Scientist: The target is a tRNA (guanine(46)-N(7))-methyltransferase from Bacillota, and the site is a strand edge with its neighboring helices and loops.

The target sequence is MELSNVRAIPTNIEKIDEFFNENSISRIYINFCNPWPKKRHHKRRLTHPNFLAKYNKLLVEEGEIHFKTDDDNLFEASLEYFNENGFEVILITYDLANFDYPQNIETEYENKFKSLGIKIKFLIAKKK

Our starting minibinder, 76 residues long, is MSRFFKLKLASSDGSKFIIEGKAKKKEVIKILKKLIKFGFDFDSIFLEYPKGEYIANFKKFSTEDIKELIKKIKKI

Computed backbone of the complex, before any changes:
Amino acid sequence: MELSNVRAIPTNIEKIDEFFNENSISRIYINFCNPWPKKRHHKRRLTHPNFLAKYNKLLVEEGEIHFKTDDDNLFEASLEYFNENGFEVILITYDLANFDYPQNIETEYENKFKSLGIKIKFLIAKKK
Amino acid sequence: MSRFFKLKLASSDGSKFIIEGKAKKKEVIKILKKLIKFGFDFDSIFLEYPKGEYIANFKKFSTEDIKELIKKIKKI
């Protein structure tokens, strides 16, 4: 059912393949997205296979997805999603704050979670 | 000689979804027109020309901002 509010309609992200040509995106960052823990909501995850199929088509050869989350269940599920849907995980850490990755661009969420002692999980998935 | 714009789009929810890519002039205009047509899940646009010249760096934009940006790009 289409929602009546434009802000509530599946947004530019759900329609990303209508915006971009195939093989035109060099990198996608997914940071602290909603984990949607209930099984009936898993298709809303930005790392769900339905989204990964779109990203794979749109990413250039060797294009990367950089994925950060504080949620362990989302991270483990997403690791499976990436491995099964045309990506190779080329870098992974369960504690980004103590990982030597100088290219990291910290967000305000990262600073908040670090101050609360919450470990940030991070991976890079490369298009096969 | 092909000209590519460096385009970065970020979502309104604190940079939770960011894409980066290169696109030719016509492709950039097409993307901007679709942002107007489908509404804005992205509220930050960074657009850079090859020599690092910033064309746009919006943290929040309106339909009119996008229309003006399209006019600017067409002159390049």

How do they meet?

Colleague: The binder's second strand pairs with the target's S26 to N31, while its first helix lies against the target's E18 to N21. Every structure and outcome here is computed, with binding judged from modelled interfaces rather than measured. Each round mutates the template, the best binder design so far.

Scientist: The first round is E20R. Binder E20 makes backbone hydrogen bonds with target S26 and R27 and rests against Y29. What happens?

Colleague: The variant is a far poorer predicted binder, with no reliable placement on the target. A positive charge near target R27 may be repelled, upsetting the strand pairing.

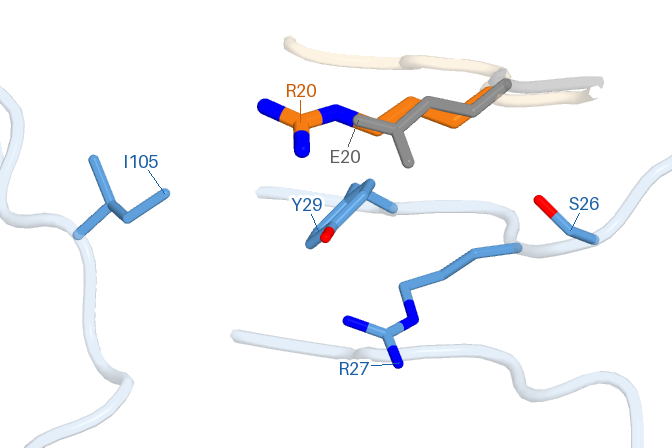
E20R near target S26, R27 and Y29, with the old side chain gray, the new one orange and target residues blue. In every panel, a dashed line is a polar contact in that particular model; the text follows the consensus of the predictions, so the two can differ.

Scientist: And E20K, at the same paired position?

Colleague: Again we get a far poorer predicted binder whose position is uncertain. Lysine and arginine differ in shape but share a charge, which supports the electrostatic reading.

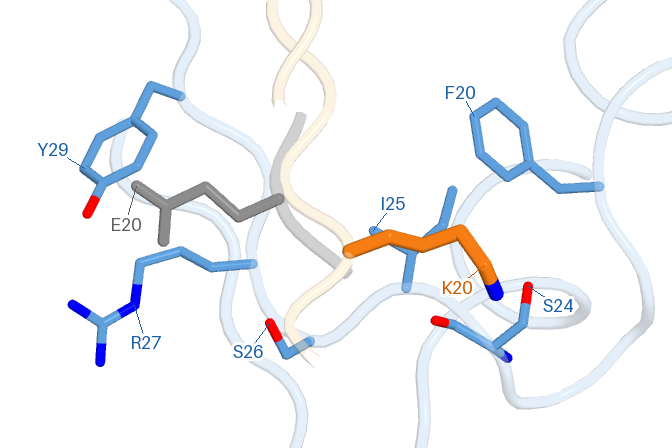
E20K laid onto the earlier pose, near target S26, R27 and Y29.

Scientist: Next is F17W/E20M/I31E. Besides changing E20, it replaces F17, which nestles among target I13, I16, I28, I30, L46 and Y55, and I31, which touches target F20.

Colleague: That is a much poorer predicted binder, and it finds no dependable pose. Tryptophan may crowd the hydrophobic pocket, methionine removes a negative charge, and glutamate puts one against an aromatic ring. Any of them could be responsible.

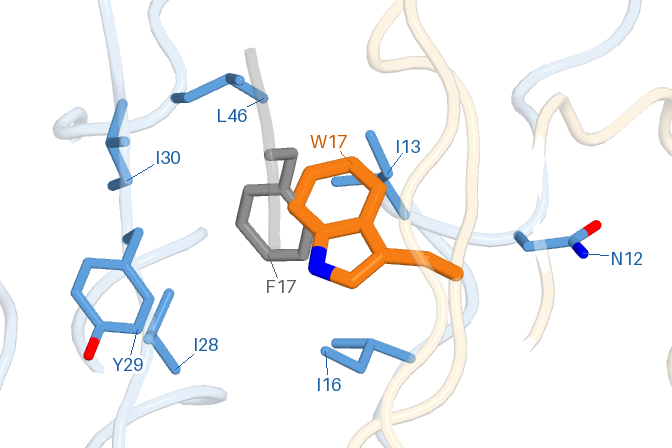
F17W laid onto the earlier pose, among target I13, I16, I28, I30 and L46.

Scientist: What about L7N? That leucine, on the binder's first strand, only grazes target F20.

Colleague: It makes a poorer predicted binder, with no trustworthy docking. So faint a contact hardly explains that, though the leucine may help hold the binder's own hydrophobic core together.

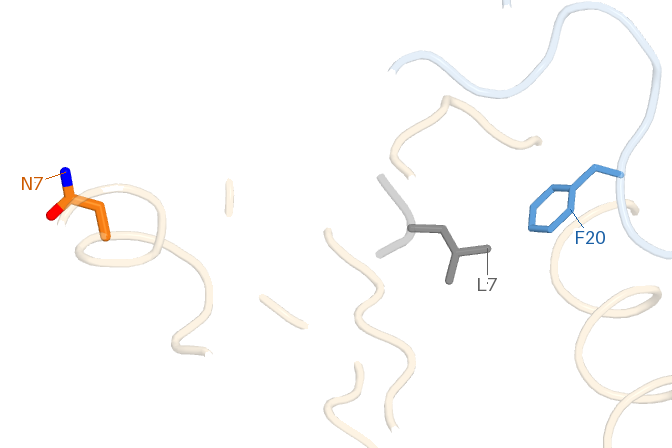
L7N laid onto the earlier pose, beside target F20.

Scientist: S15G changes a binder loop residue whose backbone hydrogen-bonds to target N31. How does it fare?

Colleague: This one is a better predicted binder and becomes the template. G15 keeps that bond, binder L7 settles against target F20, and binder D41 gains a hydrogen bond to the backbone of target N12. Glycine's flexibility may ease the turn into the pairing strand.

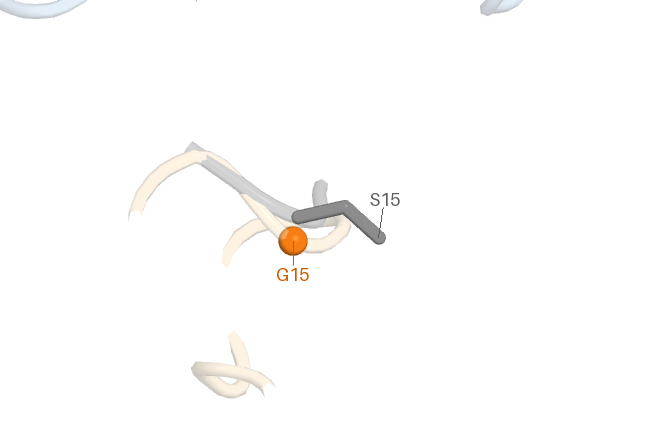
S15G, with no target residue close enough to be drawn.

Scientist: Now S12H/K16E/G21A. S12 has no lasting target contact. K16 pairs with the backbone of target N31 and lies against N31, F32 and Y109, while G21 skims target S24, I25 and S26.

Colleague: Together they give a better predicted binder, so all three carry forward. E16 keeps the pairing and adds a hydrogen bond to target N31, A21 meets target F20, and H12 makes no stable contact. Binder G15 loses its bond to N31, and binder E20 loses one to S26 but stays paired. The new contacts may outweigh those losses, though no single mutation can take the credit.

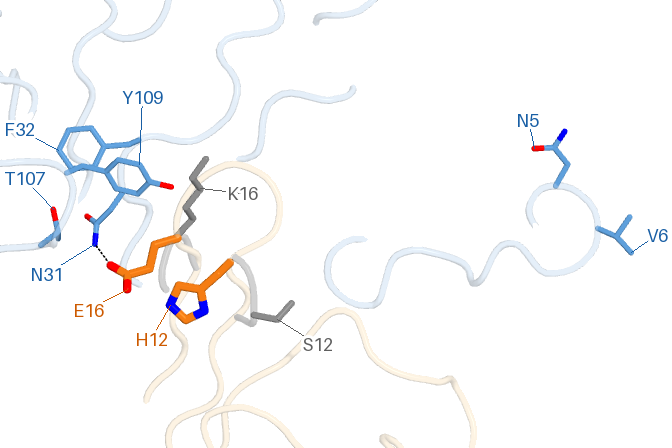
K16E and S12H, shown with target N31, F32, T107 and Y109.

Scientist: In the binder's first helix, K34 leans on target E18 and F19 and hydrogen-bonds to the E18 backbone. What does K34R do?

Colleague: It is about as good a predicted binder, and the template stays. Arginine touches target F19 and bonds to its backbone instead, while binder G39 loses a bond to target N12. Either long, positive side chain seems to suit this spot.

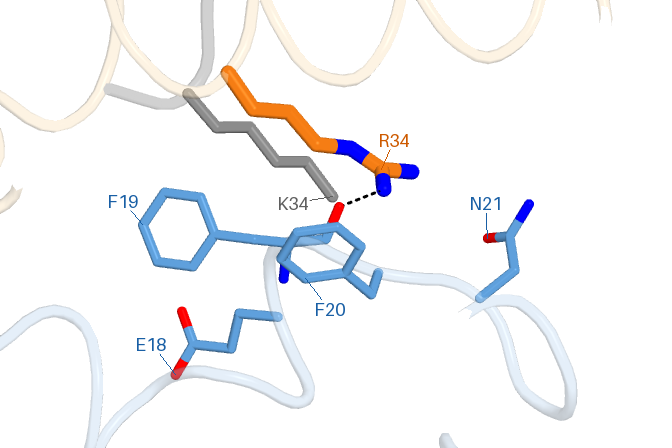
K34R beside target E18, F19, F20 and N21.

Scientist: Then L7K/F17Y/I31V. L7 brushes target F20, I31 rests on it, and F17 occupies the hydrophobic pocket.

Colleague: The result is a far poorer predicted binder that cannot be placed with confidence. Burying tyrosine's hydroxyl could be costly, as could a charge at position 7 or a smaller side chain at 31. This round cannot separate them.

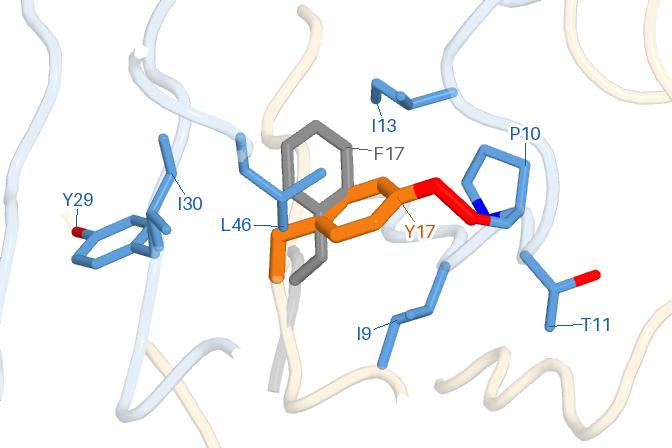
F17Y near target I13, Y29, I30 and L46.

Scientist: How about D41E? The binder's loop aspartate touches target T11 and N12, hydrogen-bonding to T11 and the N12 backbone.

Colleague: As a predicted binder it is essentially unchanged, so we keep the template. E41 bonds with target N12 and reaches I13, but leaves T11. Elsewhere, binder K34 gains a salt bridge to target E18, and binder G15 and F42 gain backbone bonds to target Y109 and N12, respectively. Extra contacts need not add up to an advantage.

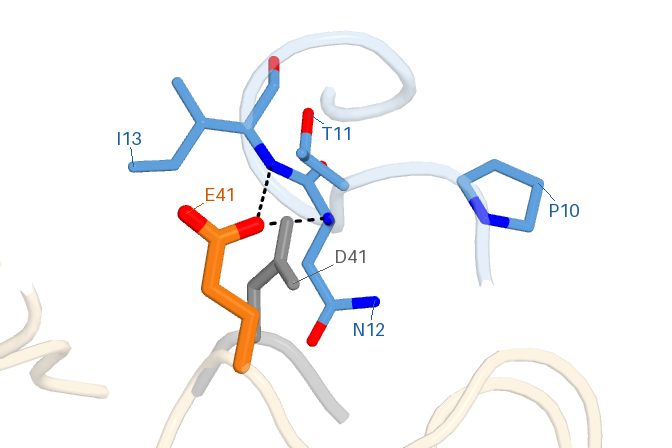
D41E beside target P10, T11, N12 and I13.

Scientist: K34W/D41L/F42N changes both of those hydrogen-bonding residues, plus F42, which lies against target N12. What comes of it?

Colleague: A poorer predicted binder. W34 retains only the contact with target F19, L41 has no consistent partner, and N42 just brushes target R7. Losing polar links on this flank may be the cost, but the blame cannot be divided.

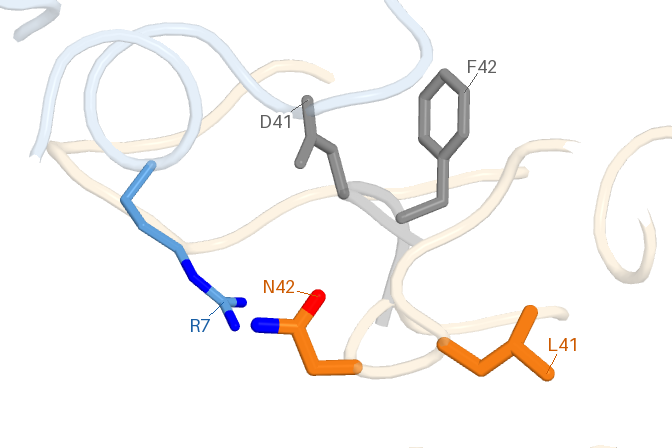
D41L and F42N near target R7, with the old binder laid onto the new pose.

Scientist: Binder F38 sits against target E18 and F19. What follows from F38L?

Colleague: Leucine yields a better predicted binder, our new template. It touches the same residues, so the contacts alone don't explain the gain. Perhaps a smaller hydrophobic side chain lets the helix sit more comfortably.

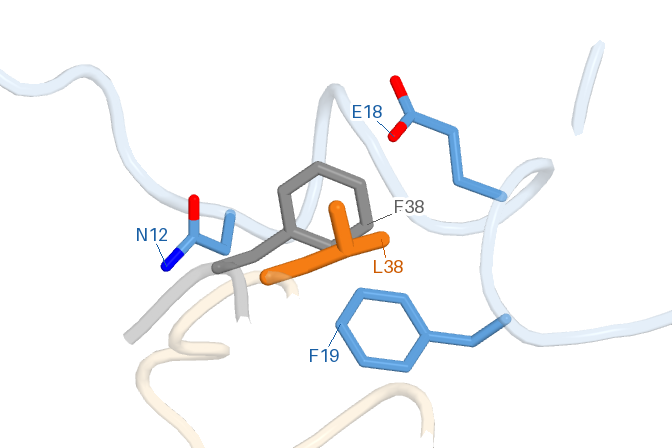
F38L near target N12, E18 and F19.

Scientist: A23L alters a residue on the binder's second strand that has no regular contact with the target.

Colleague: The variant is a comparable predicted binder and is not kept. L23 only skims target F20 and S24, probably burying too little surface to matter.

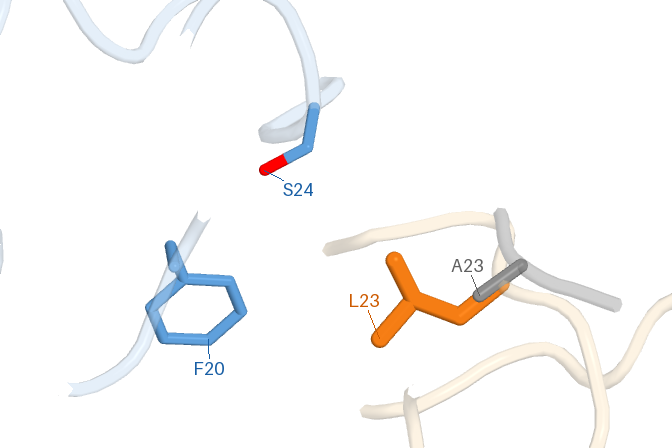
A23L beside target F20 and S24.

Scientist: And S2E, near the binder's N-terminus, where serine has no steady partner on the target?

Colleague: That leaves us with a poorer predicted binder. Glutamate has no steady partner either, so the contacts offer no explanation.

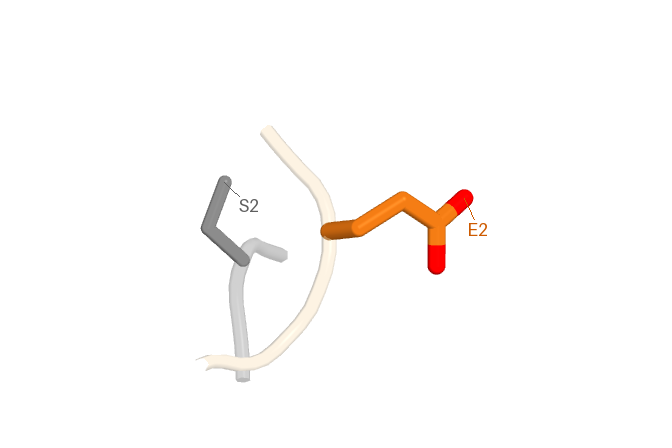
S2E, with no target residue near enough to show.

Scientist: Consider F17V/K22Y/F40I. F17 fills the pocket, K22 lightly touches target S24 and S26, and F40 grazes target N12.

Colleague: This combination is a poorer predicted binder. V17 reaches only target I13, Y22 rests on target S26, and I40 has no lasting contact. Binder I19 gains target I28, and binder E20 regains its bond to S26 and touches R27. An underfilled pocket is a plausible cause, though valine is not tested alone.

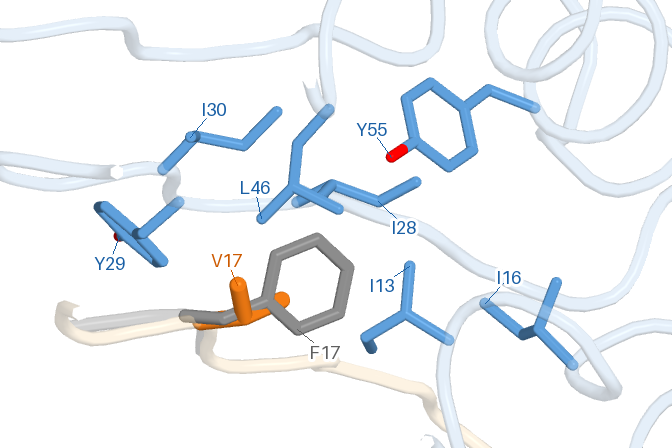
F17V among target I13, I16, I28, I30, L46 and Y55.

Scientist: What of K75N, in the binder's second helix? That lysine makes no sustained target contact.

Colleague: It comes out a poorer predicted binder. N75 stays clear of the target too, and binder F42 picks up target I13, neither of which accounts for the decline.

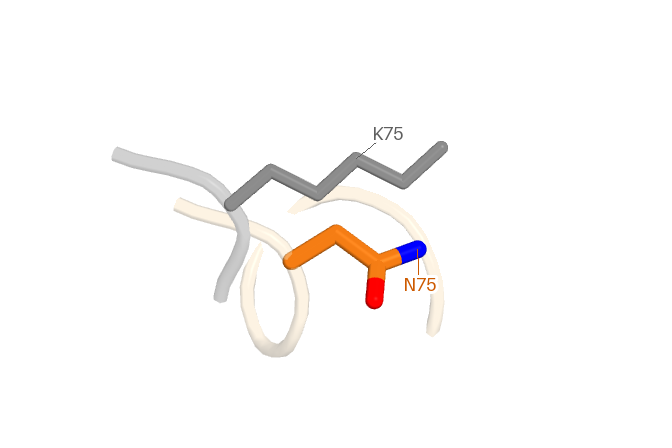
K75N, with no target residue within drawing distance.

Scientist: And F17M, replacing just the phenylalanine in the hydrophobic pocket?

Colleague: Methionine makes for a poorer predicted binder. It keeps target I13, L46 and Y55 but loses I16, I28 and I30, although binder I19 gains I28 and binder F42 gains I13. A flexible chain probably fills this space less well than a flat ring.

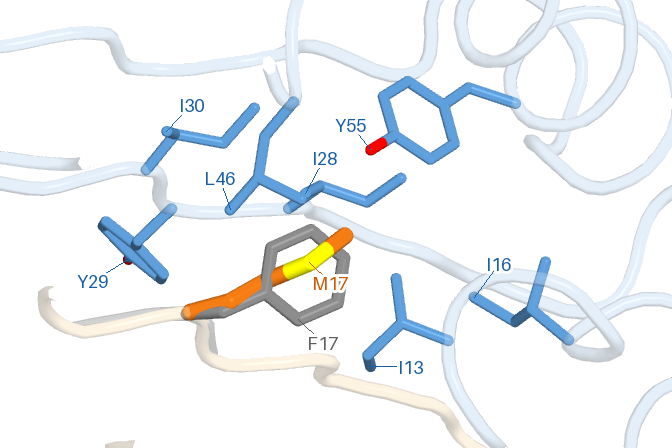
F17M among target I13, I16, I28, I30, L46 and Y55.

Scientist: Which design is best overall?

Colleague: The one carrying S12H/S15G/K16E/G21A/F38L. It is a far better predicted binder than the start, with a confidently modelled interface.

Its sequence is MSRFFKLKLASHDGGEFIIEAKAKKKEVIKILKKLIKLGFDFDSIFLEYPKGEYIANFKKFSTEDIKELIKKIKKI

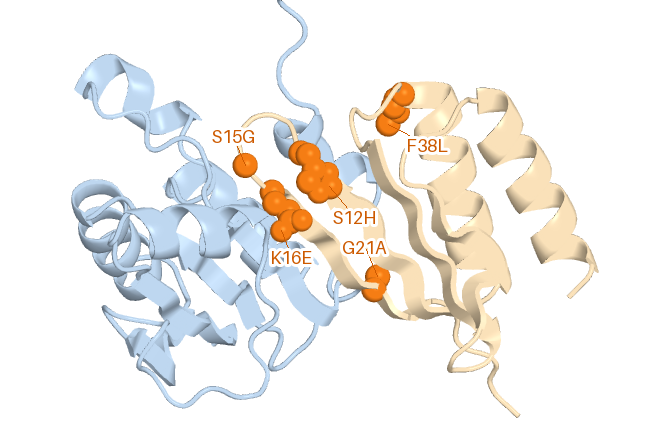
The final complex, with the target pale blue, the binder pale orange and side chains that differ from the start as orange spheres.

Scientist: So what does this target want from a binder?

Colleague: The predictions favor a strand whose positions 16, 18 and 20 pair with the backbones of target N31, Y29, R27 and S26. Between them, binder F17 fills the hydrophobic pocket, and I19 meets target I16, F20 and I25. Binder L9 and I31 also cover target F20, while L35 and L38 cover target F19, with leucine preferred to phenylalanine at 38.

They also favor glycine at binder position 15 and glutamate at 20. Glutamate at 16 bonds to target N31, though its benefit is not isolated. Lysine or arginine serves at 34, and aspartate or glutamate at 41, beside target N12.

The predictions argue against a positive charge at binder position 20, a polar residue at 7, and replacing F17, although only methionine is tried there alone. Even positions off the interface, such as 2 and 75, cannot be assumed free to change.